# How a nanobody reads a PPC domain: CDR1, CDR2 and CDR3, mutation by mutation

The target, a bacterial PPC domain-containing protein: MMNYKRIDDKIYISVDKGEFINQKLLEVSEIESLTSGWISGLGAISDVEIAYYDIDEKIYVKKIYDEDYELLSLTGNVTLLDQKPFIHTHISFSDTRFNAYGGHLFDAKVIAACELLILASPYKLNRKLNCNIGLSLWDL

The starting binder, a nanobody of 114 residues: QVQLQESGGGLVQAGGSLRLSCAASGSIFDIYYMGWYRQAPGKQREFVAISSDRYTIYAGSVKGRFTISRDNAKNTVYLQMNSLEPEDTAVYYCNVDTPQGSYWGQGTQVTVSA

The predicted pose of the binder on its target:
């Protein structure tokens, strides 16, 4: 599991074919004991599970995209939820006709390459449940 | 609200085996992960294993000896611990991650004697 390198506060990650993006982000975050960080990336993916948060029902409406796609952007962060790393990512991705889709990422499988950067910080950024929204948000 | 109940801890000699279980109940709608953490006396809580419906992740110190599994119909996660060593002695905590929060059990003691 040496497909990443940390140089100061920068963590460069190469996700191998067949691995899942949020799985790898969580694994690296646990190994590096991250307490906060910003995440960006791009690559090629399939078996994409994304969601849209229904504010009224307080649930994620999920959809699976099971073809091959270009991962155009991944943006997210790692924070603490009850003293352990918590991964929150959104993506945009395109099909062979260059139609674009996107949403809150549950996870996606890498089909060729996926390159990620975590900009880590020593700040212990905790999340706390917001009962009105039904999600654990940043506790600043 | 999610409630977690661990069982299966105990005293075992080195080289032995234990199987932990954790049943989750309550309003369990969207689970990201179910898993196990442990805390030895005087040490920080550390990751042991987690499972989603698509993959599992293990800490290096337990890889090849411990196996996590899930029964999604019962919302139950298991940890089969083989080839136990004295350094595995700890309180083992069940954990469930959801969009609403992270939930923890009370813990179950595992003690491995030489």
């Amino acid at each position: 599991m040496m497909n990443y390198k940390r140089i100061d506060d920068k963590i460069y990650i190469s996700v191998d074919k067949g691995e899942f993006i949020n799985q790898k982000l969580l694994e690296v975050s646990e190994i590096e004991s991250l307490t906060s960080g910003w995440i960006s990336g791009l690559g090629a993916i399939s078996d994409v599970e994304i969601a849209y948060y229904d504010i009224d029902e307080k649930i994620y409406v999920k959809k699976i995209y099971d073809e091959d796609y270009e991962l155009l952007s991944l943006t997210g962060n790692v924070t603490l939820l009850d003293q352990k790393p918590f991964i929150h990512t959104h993506i945009s991705f395109s099909d062979t006709r260059f139609n674009a889709y996107g949403g809150h990422l549950f996870d996606a499988k890498v089909i060729a390459a996926c390159e990620l950067l975590i900009l880590a910080s020593p700040y212990k950024l905790n999340r706390k449940l917001n009962c009105n929204i039904g999600l654990s948000l940043w506790d600043l | 609200q999610v409630q977690l109940q661990e069982s299966g801890g105990g005293l075992v000699q080195a080289g032995g085996s234990l199987r932990l279980s954790c049943a989750a109940s309550g309003s369990i709608f969207d689970i990201y992960y179910m898993g196990w953490y442990r805390q030895a006396p005087g040490k920080q809580r550390e990751f042991v294993a987690i499972s989603s419906d698509r993959y599992t992740i293990y800490a290096g110190s337990v890889k090849g000896r411990f196996t996590i599994s899930r029964d999604n119909a019962k919302n139950t996660v298991y940890l089969q611990m083989n080839s136990l060593e004295p350094e595995d002695t700890a309180v083992y905590y069940c954990n469930v991650d959801t969009p609403q929060g992270s939930y923890w059990g009370q813990g179950t003691q595992v003690t491995v004697s030489a």

Both chains are numbered sequentially as shown, so nanobody numbers won't match antibody schemes. No complex or outcome here is measured; everything said about binding comes from computational structure prediction.

The site mixes target helix residues (Q23, L26, E27, E30), strand residues (E49, I59, Y60, K84, F86, F106, S136) and loop residues (F20, D47, D82). It therefore offers greasy and aromatic surface, several acids, and a few lysines.

In the starting model, CDR1 puts F29 on I59, Y32 on F86 and F106 with an H-bond to H104, and Y33 on L26. In CDR2, R54 pairs with E49, Y55 meets F20, Q23 and D107, and I57 covers Q23 and E27. In CDR3, D97 pairs with K84, P99 sits on Y60, Q100 bonds to G134 and S136, and S102 rests against L81 and D82. Each design below is compared with the running best, which is this starting binder at first.

## The CDR1 tip and the CDR3 acid

If D30->N and D97->G are introduced together, the predicted verdict for binding is impairment. D30, in CDR1, only grazes I59, Y60 and K62, while D97 in CDR3 makes a salt bridge with K84. Glycine has no side chain to replace that bridge, which probably hurts, though the pair isn't separated. The new model gives no reliable placement for either residue. The running best stays.

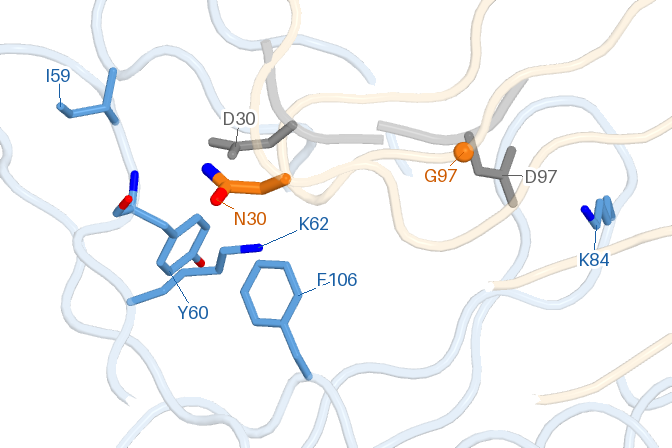
D30->N and D97->G near target residues I59, Y60, K62 and K84, with the old side chains gray, the new ones orange and the target's residues blue. Dashes in these pictures mark polar contacts in a single prediction; the discussion ignores those that don't recur across predictions.

## CDR1 and the far end of CDR2

Binding with F29->Y and I57->K is predicted to worsen by a large margin. F29 (CDR1) lies on I59, and I57 (CDR2) on Q23 and E27. The mutations add a hydroxyl to the first and a positive charge to the second. E27 might be expected to welcome a lysine, but the model can't place either new side chain with confidence, so the contacts don't explain the drop. The starting binder remains the running best.

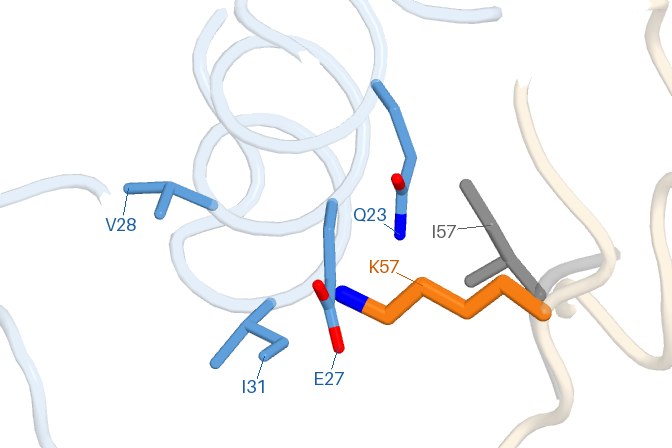
I57->K laid onto the earlier design's pose, near target residues Q23, E27, V28 and I31.

## Y33, the base of CDR2, and D97

With Y33->W, I50->Y and D97->Y installed, the binder is predicted to prove inferior. Y33 in CDR1 packs against L26, I50 in CDR2 merely brushes it, and D97 holds K84. All three positions become large aromatics, and the acid is lost. Giving up the charge pair with K84 is a plausible cost, but the new contacts are unresolved and the mutations came together. No change to the running best.

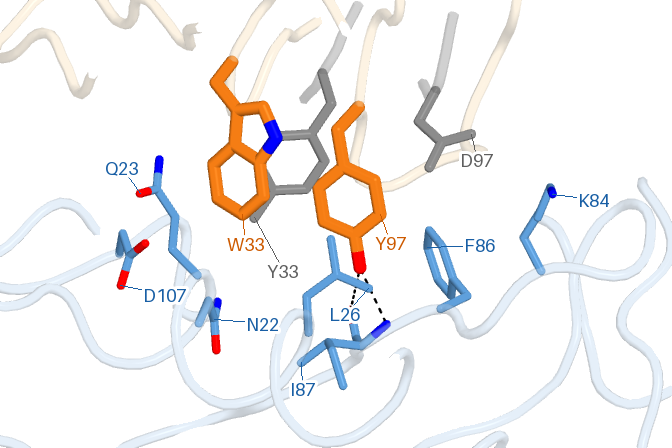
Y33->W and D97->Y near target residues Q23, L26, K84 and F86.

Y33->M, I57->V and D97->L likely make the binder, relative to the running best, much looser by prediction. Y33 starts on L26, I57 on Q23 and E27, and D97 on K84. Valine is a smaller version of isoleucine, whereas leucine at 97 cannot pair with a lysine's charge, so that loss may contribute. No dependable new contacts emerge, and the starting binder is kept.

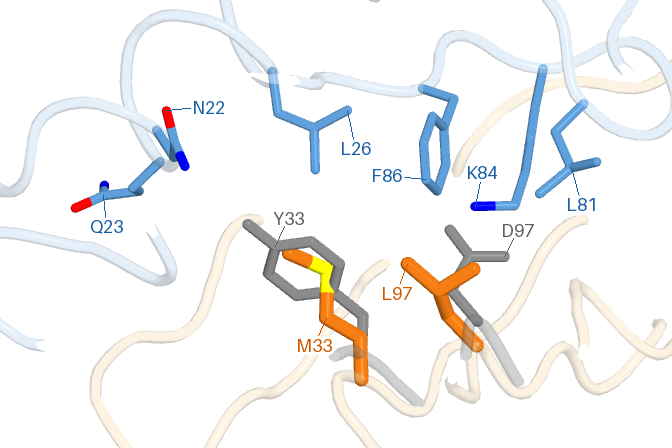
Y33->M and D97->L laid onto the earlier design's pose, near target residues L26, L81, K84 and F86.

## Q100 at the CDR3 tip

F29->Y, I57->K and Q100->S together are predicted to be a large loss for binding. The first two are familiar from an earlier design. Q100, in CDR3, uses its side chain to H-bond the backbone of G134 and its own backbone to H-bond S136. Serine is polar too, but shorter, so it may not reach G134. Since the other two mutations already fare far worse without it, Q100->S can't be judged here. The running best is unchanged.

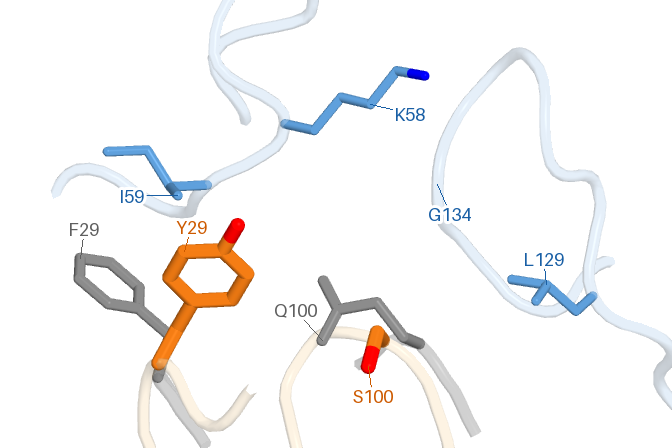
Q100->S and F29->Y laid onto the earlier design's pose, near target residues I59, L129 and G134.

## Y32, R54 and S102

If Y32->S, R54->E and S102->A are introduced, the predicted verdict is severe impairment. Y32 (CDR1) packs on F86 and F106 and H-bonds H104. R54 (CDR2) bridges to E49 and H-bonds the backbone of D47. S102 (CDR3) sits on L81 and D82. A glutamate at 54 would face acids with an acid, and that repulsion is a likely contributor, alongside the lost aromatic ring at 32. The new pose is unreliable, and the starting binder stays in front.

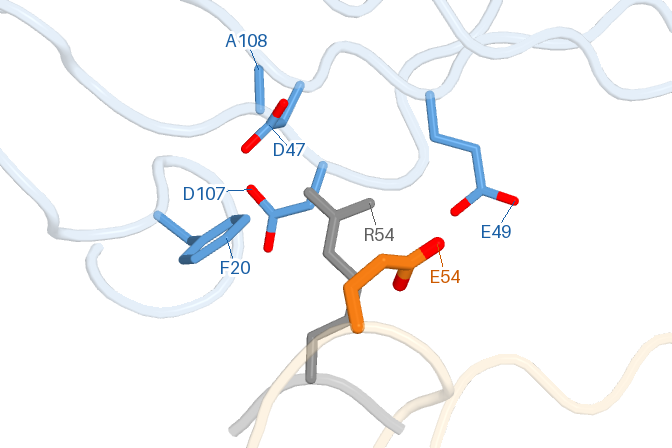
R54->E near target residues F20, D47, E49 and D107.

## CDR2 against F20, Q23 and D107

Binding with Y55->S, I57->Q and S102->F is predicted to worsen greatly. Y55, in CDR2, packs on F20, Q23 and D107 and H-bonds D107; I57 next door covers Q23 and E27; S102 touches L81 and D82 from CDR3. Serine removes the ring at 55, which plausibly strips contact from F20, but phenylalanine at 102 is a big change too. With no settled new contacts, the blame can't be divided. The running best holds its place.

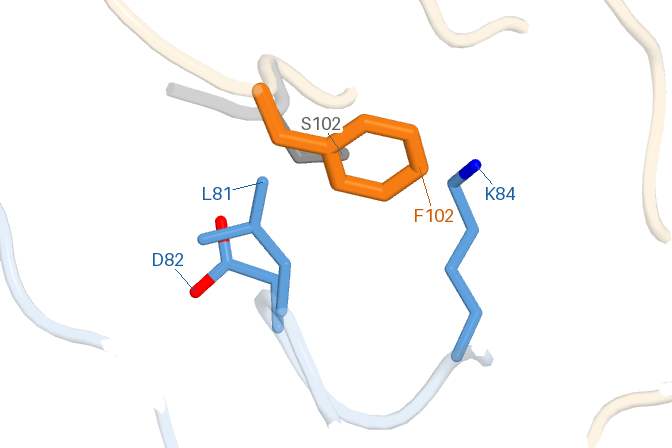
S102->F laid onto the earlier design's pose, near target residues L81, D82 and K84.

With I31->P, Y55->F and I57->K installed, the binder is predicted to prove far inferior. I31 in CDR1 has no steady contact with the target. Y55 loses only its hydroxyl, and with it the means to H-bond D107, while I57 again gives way to lysine. Proline restricts the backbone, so it may disturb the loop even without touching the target. The model doesn't resolve the new contacts, and the starting binder carries on.

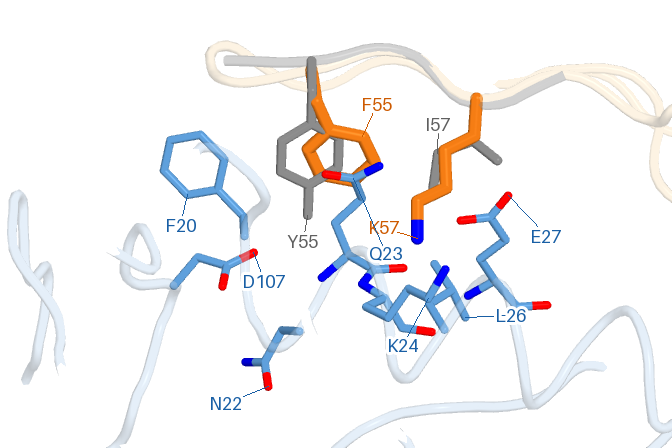
Y55->F and I57->K laid onto the earlier design's pose, near target residues F20, Q23, E27 and D107.

F29->I, Y55->H and I57->S likely make the binder, relative to the running best, a tighter one by prediction. I29 still packs on I59. H55 keeps F20 and Q23 but gives up D107, and Y33 now H-bonds D107 instead. S57 stays on Q23 and adds an H-bond to E27, a polar match that isoleucine can't offer and a reasonable part of the gain. The three aren't tested apart. This design becomes the running best.

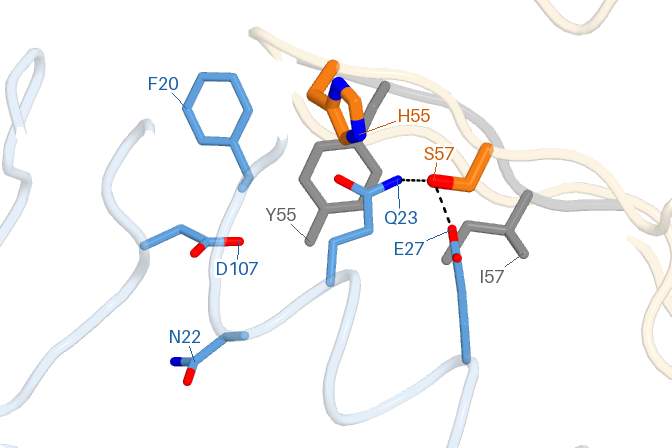
Y55->H and I57->S near target residues F20, Q23, E27 and D107.

## Residues 29 and 30 in CDR1

I29->S with D30->N is predicted to be a gain for binding. Both residues keep their partners: position 29 stays on I59, and position 30 still packs on Y60 and F106 and H-bonds the backbone of Y60. Elsewhere, H55 picks up an H-bond to Q23 and contact with D107, while Y37 in the framework lets go of E30. With local contacts so alike, they don't really explain the gain. Both mutations are carried forward.

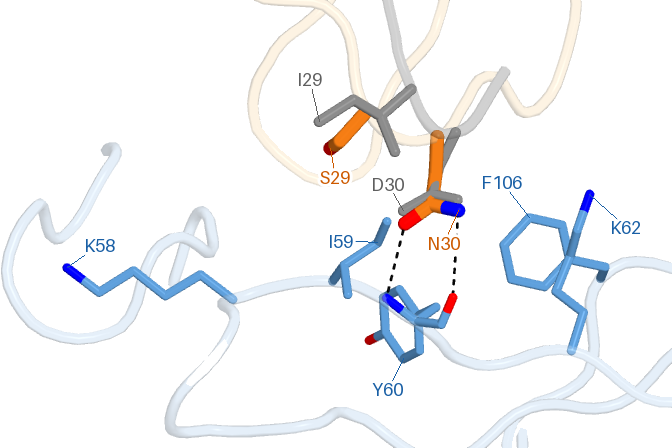
D30->N and I29->S near target residues I59, Y60, K62 and F106.

If S29->K, N30->D and H55->Y are introduced, the predicted verdict is impairment. K29 now hardly reaches I59, and D30 keeps Y60 but drops F106. Y55 swaps the H-bond to Q23 for one to D107. A charged lysine is a poor match for greasy I59, which may be part of the loss, though the three mutations are tied together. The running best keeps S29, N30 and H55.

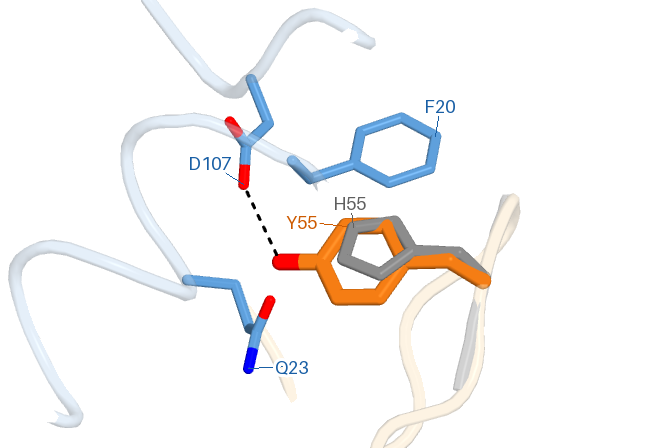
H55->Y near target residues F20, Q23 and D107.

## Y32 and residue 53

Binding with Y32->F, D53->S and H55->Y is predicted to worsen by a wide margin. F32 still packs on F86 and F106, and reaches Y60, but without a hydroxyl it loses the H-bond to H104, a likely cost. D53, in CDR2, has a mixed role: it bridges to K62 while sitting near the like-charged E49. S53 loses the bridge and only lightly meets E49. Y55 gives up Q23's H-bond and D107. The running best doesn't move.

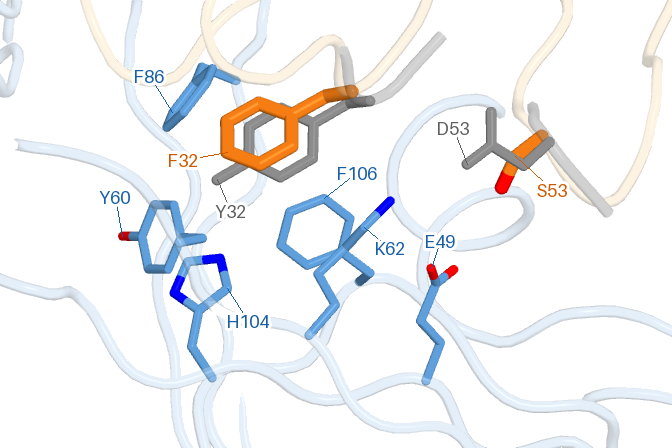
Y32->F and D53->S near target residues E49, K62, F86 and H104.

With Y32->S, D53->W and Q100->M installed, the binder is predicted to prove far inferior. Y32 starts with its aromatic packing and H104 bond, D53 with K62, and Q100 on L129 with its bonds to G134 and S136. Methionine can't H-bond the G134 backbone as glutamine does, and serine has no ring for F86 and F106. Those losses fit the result, but the new pose is too uncertain to apportion it. The previous design stands.

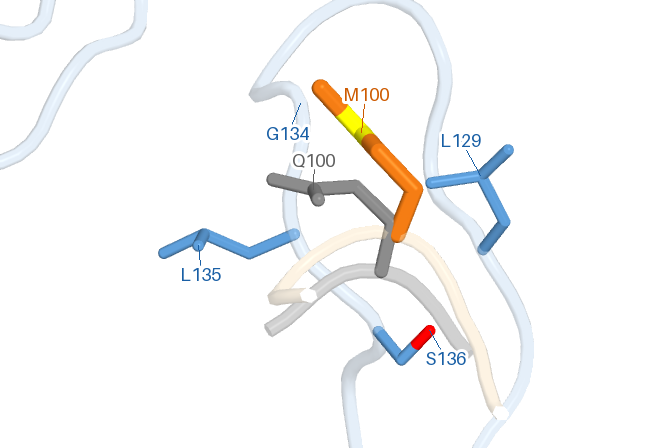
Q100->M near target residues L129, G134, L135 and S136.

## Charge in CDR2, grease in CDR3

D53->S, S57->R and D97->I likely make the binder, relative to the running best, a tighter one by prediction. S53 trades the K62 bridge and the clash of charge with E49 for an H-bond to E49. R57 packs on E27 and forms a salt bridge with E30. I97 leaves K84 and packs on F86. Removing an acid beside E49 and adding a base beside E30 both suit an acidic patch, a sensible but untested reading. R54 also regains its salt bridge with E49. All three mutations join the running best.

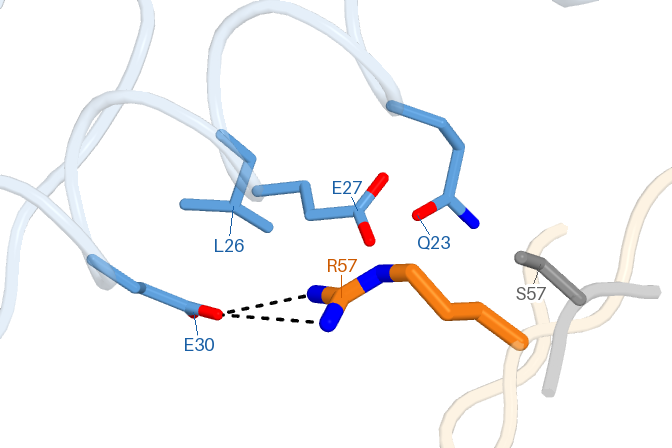
S57->R near target residues Q23, L26, E27 and E30.

## The CDR3 contacts with Y60, F86 and S136

Y32->F, I97->M and P99->S together are predicted to be a large loss for binding. Y32 brings its ring and the H104 bond, I97 packs on F86, and P99 packs on Y60 while sharing a backbone-to-backbone H-bond with S136. Losing the tyrosine hydroxyl is a likely penalty, as H104 has no such partner in phenylalanine. No trustworthy new contacts are available, and the running best is retained.

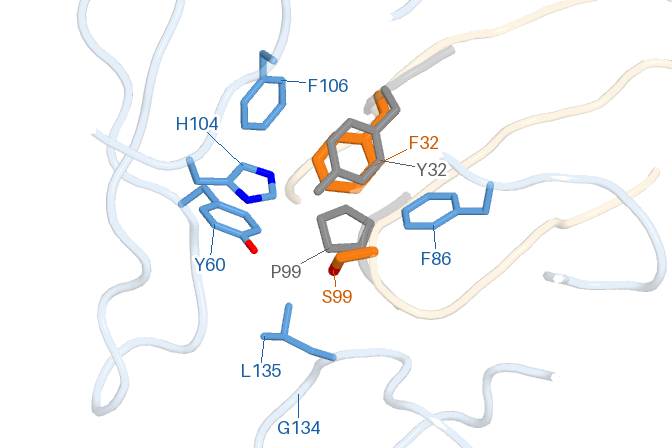
Y32->F and P99->S laid onto the earlier design's pose, near target residues Y60, F86, H104 and F106.

If S29->G, H55->T and S102->W are introduced, the predicted verdict is impairment. G29 barely meets I59, and T55 keeps F20 but not Q23. W102 abandons L81 and D82 for K84 and the backbone of P85. I97 also comes off F86, and S53 loses its bond to E49. The bulk of tryptophan may push neighbors out of place, though Y33 and Y37 do gain H-bonds. The running best stays put.

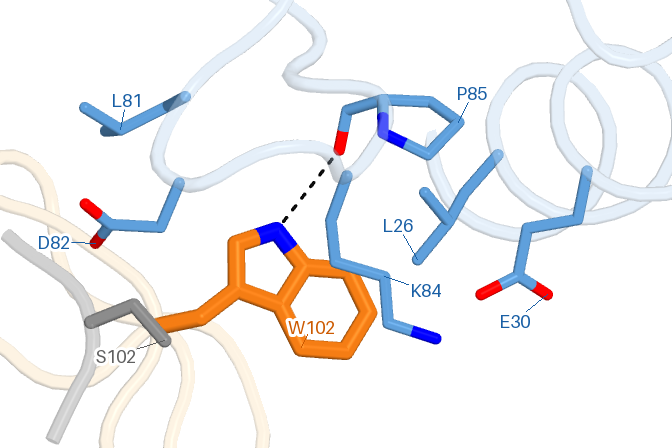
S102->W near target residues L81, D82, K84 and P85.

Binding with R57->Y and P99->S is predicted to worsen strongly. Y57 shifts to F20 and Q23, leaving E27 and the salt bridge with E30. S99 keeps the backbone H-bond with S136 but no longer packs on Y60. Tyrosine carries no positive charge to answer E30, a probable share of the loss, with the missing proline contact as another candidate. The design is set aside.

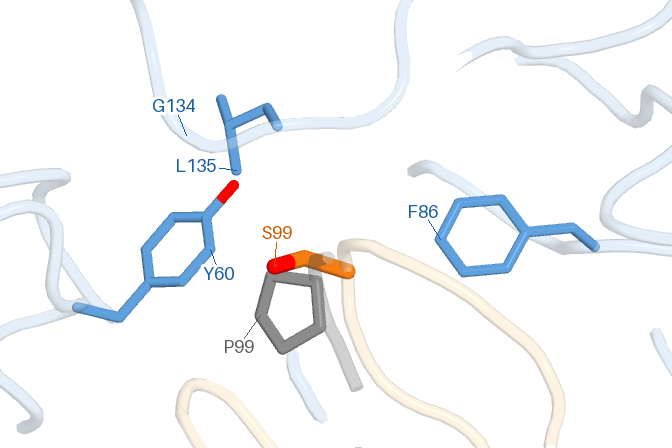
P99->S near target residues Y60, F86, G134 and L135.

## N30 and Y33 together

With N30->W and Y33->N installed, the binder is predicted to prove far inferior. N30 packs on Y60 and F106 and H-bonds the Y60 backbone; Y33 packs on Q23 and L26. Asparagine at 33 is small and polar, a weaker match for L26, while tryptophan at 30 is much bulkier than what it replaces. Either could hurt, and the unsettled pose doesn't say which. The running best survives.

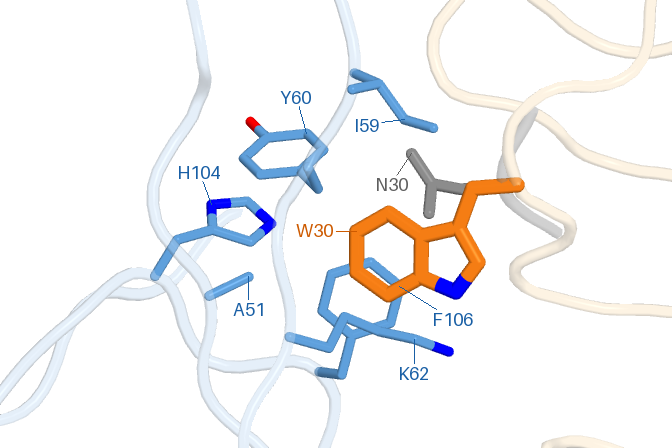
N30->W laid onto the earlier design's pose, near target residues I59, Y60, K62 and F106.

## What this target wants from a binder

The overall best is the design that brought in S53, R57 and I97, on top of S29, N30 and H55. It is predicted to be far better than the starting binder, with a moderately confident interface: QVQLQESGGGLVQAGGSLRLSCAASGSISNIYYMGWYRQAPGKQREFVAISSSRHTRYAGSVKGRFTISRDNAKNTVYLQMNSLEPEDTAVYYCNVITPQGSYWGQGTQVTVSA

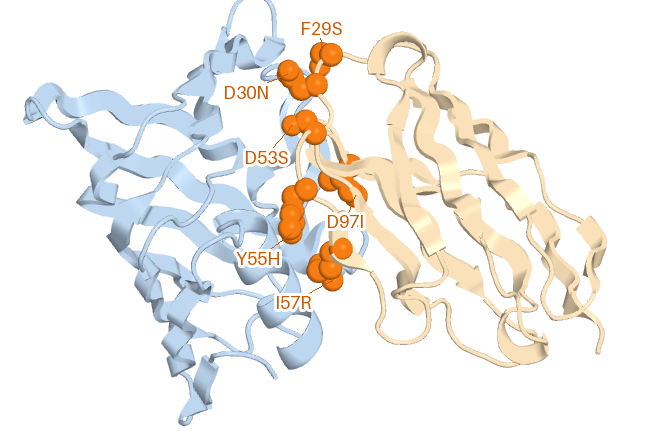
The whole final complex, with the target pale blue, the binder pale orange and the side chains that differ from the start shown as orange spheres.

The predictions favor keeping Y32, whose ring meets F86 and F106 and whose H-bond goes to H104; every design that changes it to serine or phenylalanine does far worse, always alongside other mutations. They also favor Y33 on Q23 and L26, since tryptophan, methionine and asparagine all appear in losing designs. R54 suits the acids D47 and E49, and its one reversal to glutamate sits in a design that fares far worse.

Position 57 favors a side chain that answers E27 and E30. Serine and then arginine arrive in improving designs, but lysine appears only in losing ones, so positive charge alone isn't a guarantee. At 55, histidine on F20 and Q23 looks best so far; serine, phenylalanine, threonine and a return to tyrosine all coincide with losses. At 53, serine appears in both a losing and a winning design, so its value seems to depend on its company.

In CDR1, small S29 and N30 are favored, while lysine or glycine at 29 and tryptophan at 30 come with losses. In CDR3, I97 on F86 replaces the original acid successfully, yet glycine, tyrosine, leucine and methionine there don't accompany any gain. P99, Q100 and S102 are best left alone: they serve Y60, G134, S136 and D82, and no design that alters them improves.

What to avoid, on these predictions, is an acid facing E49, bulk at 102, and the loss of the Y32 hydroxyl. Most mutations were tested in groups, so these are leanings for the next design, not isolated effects.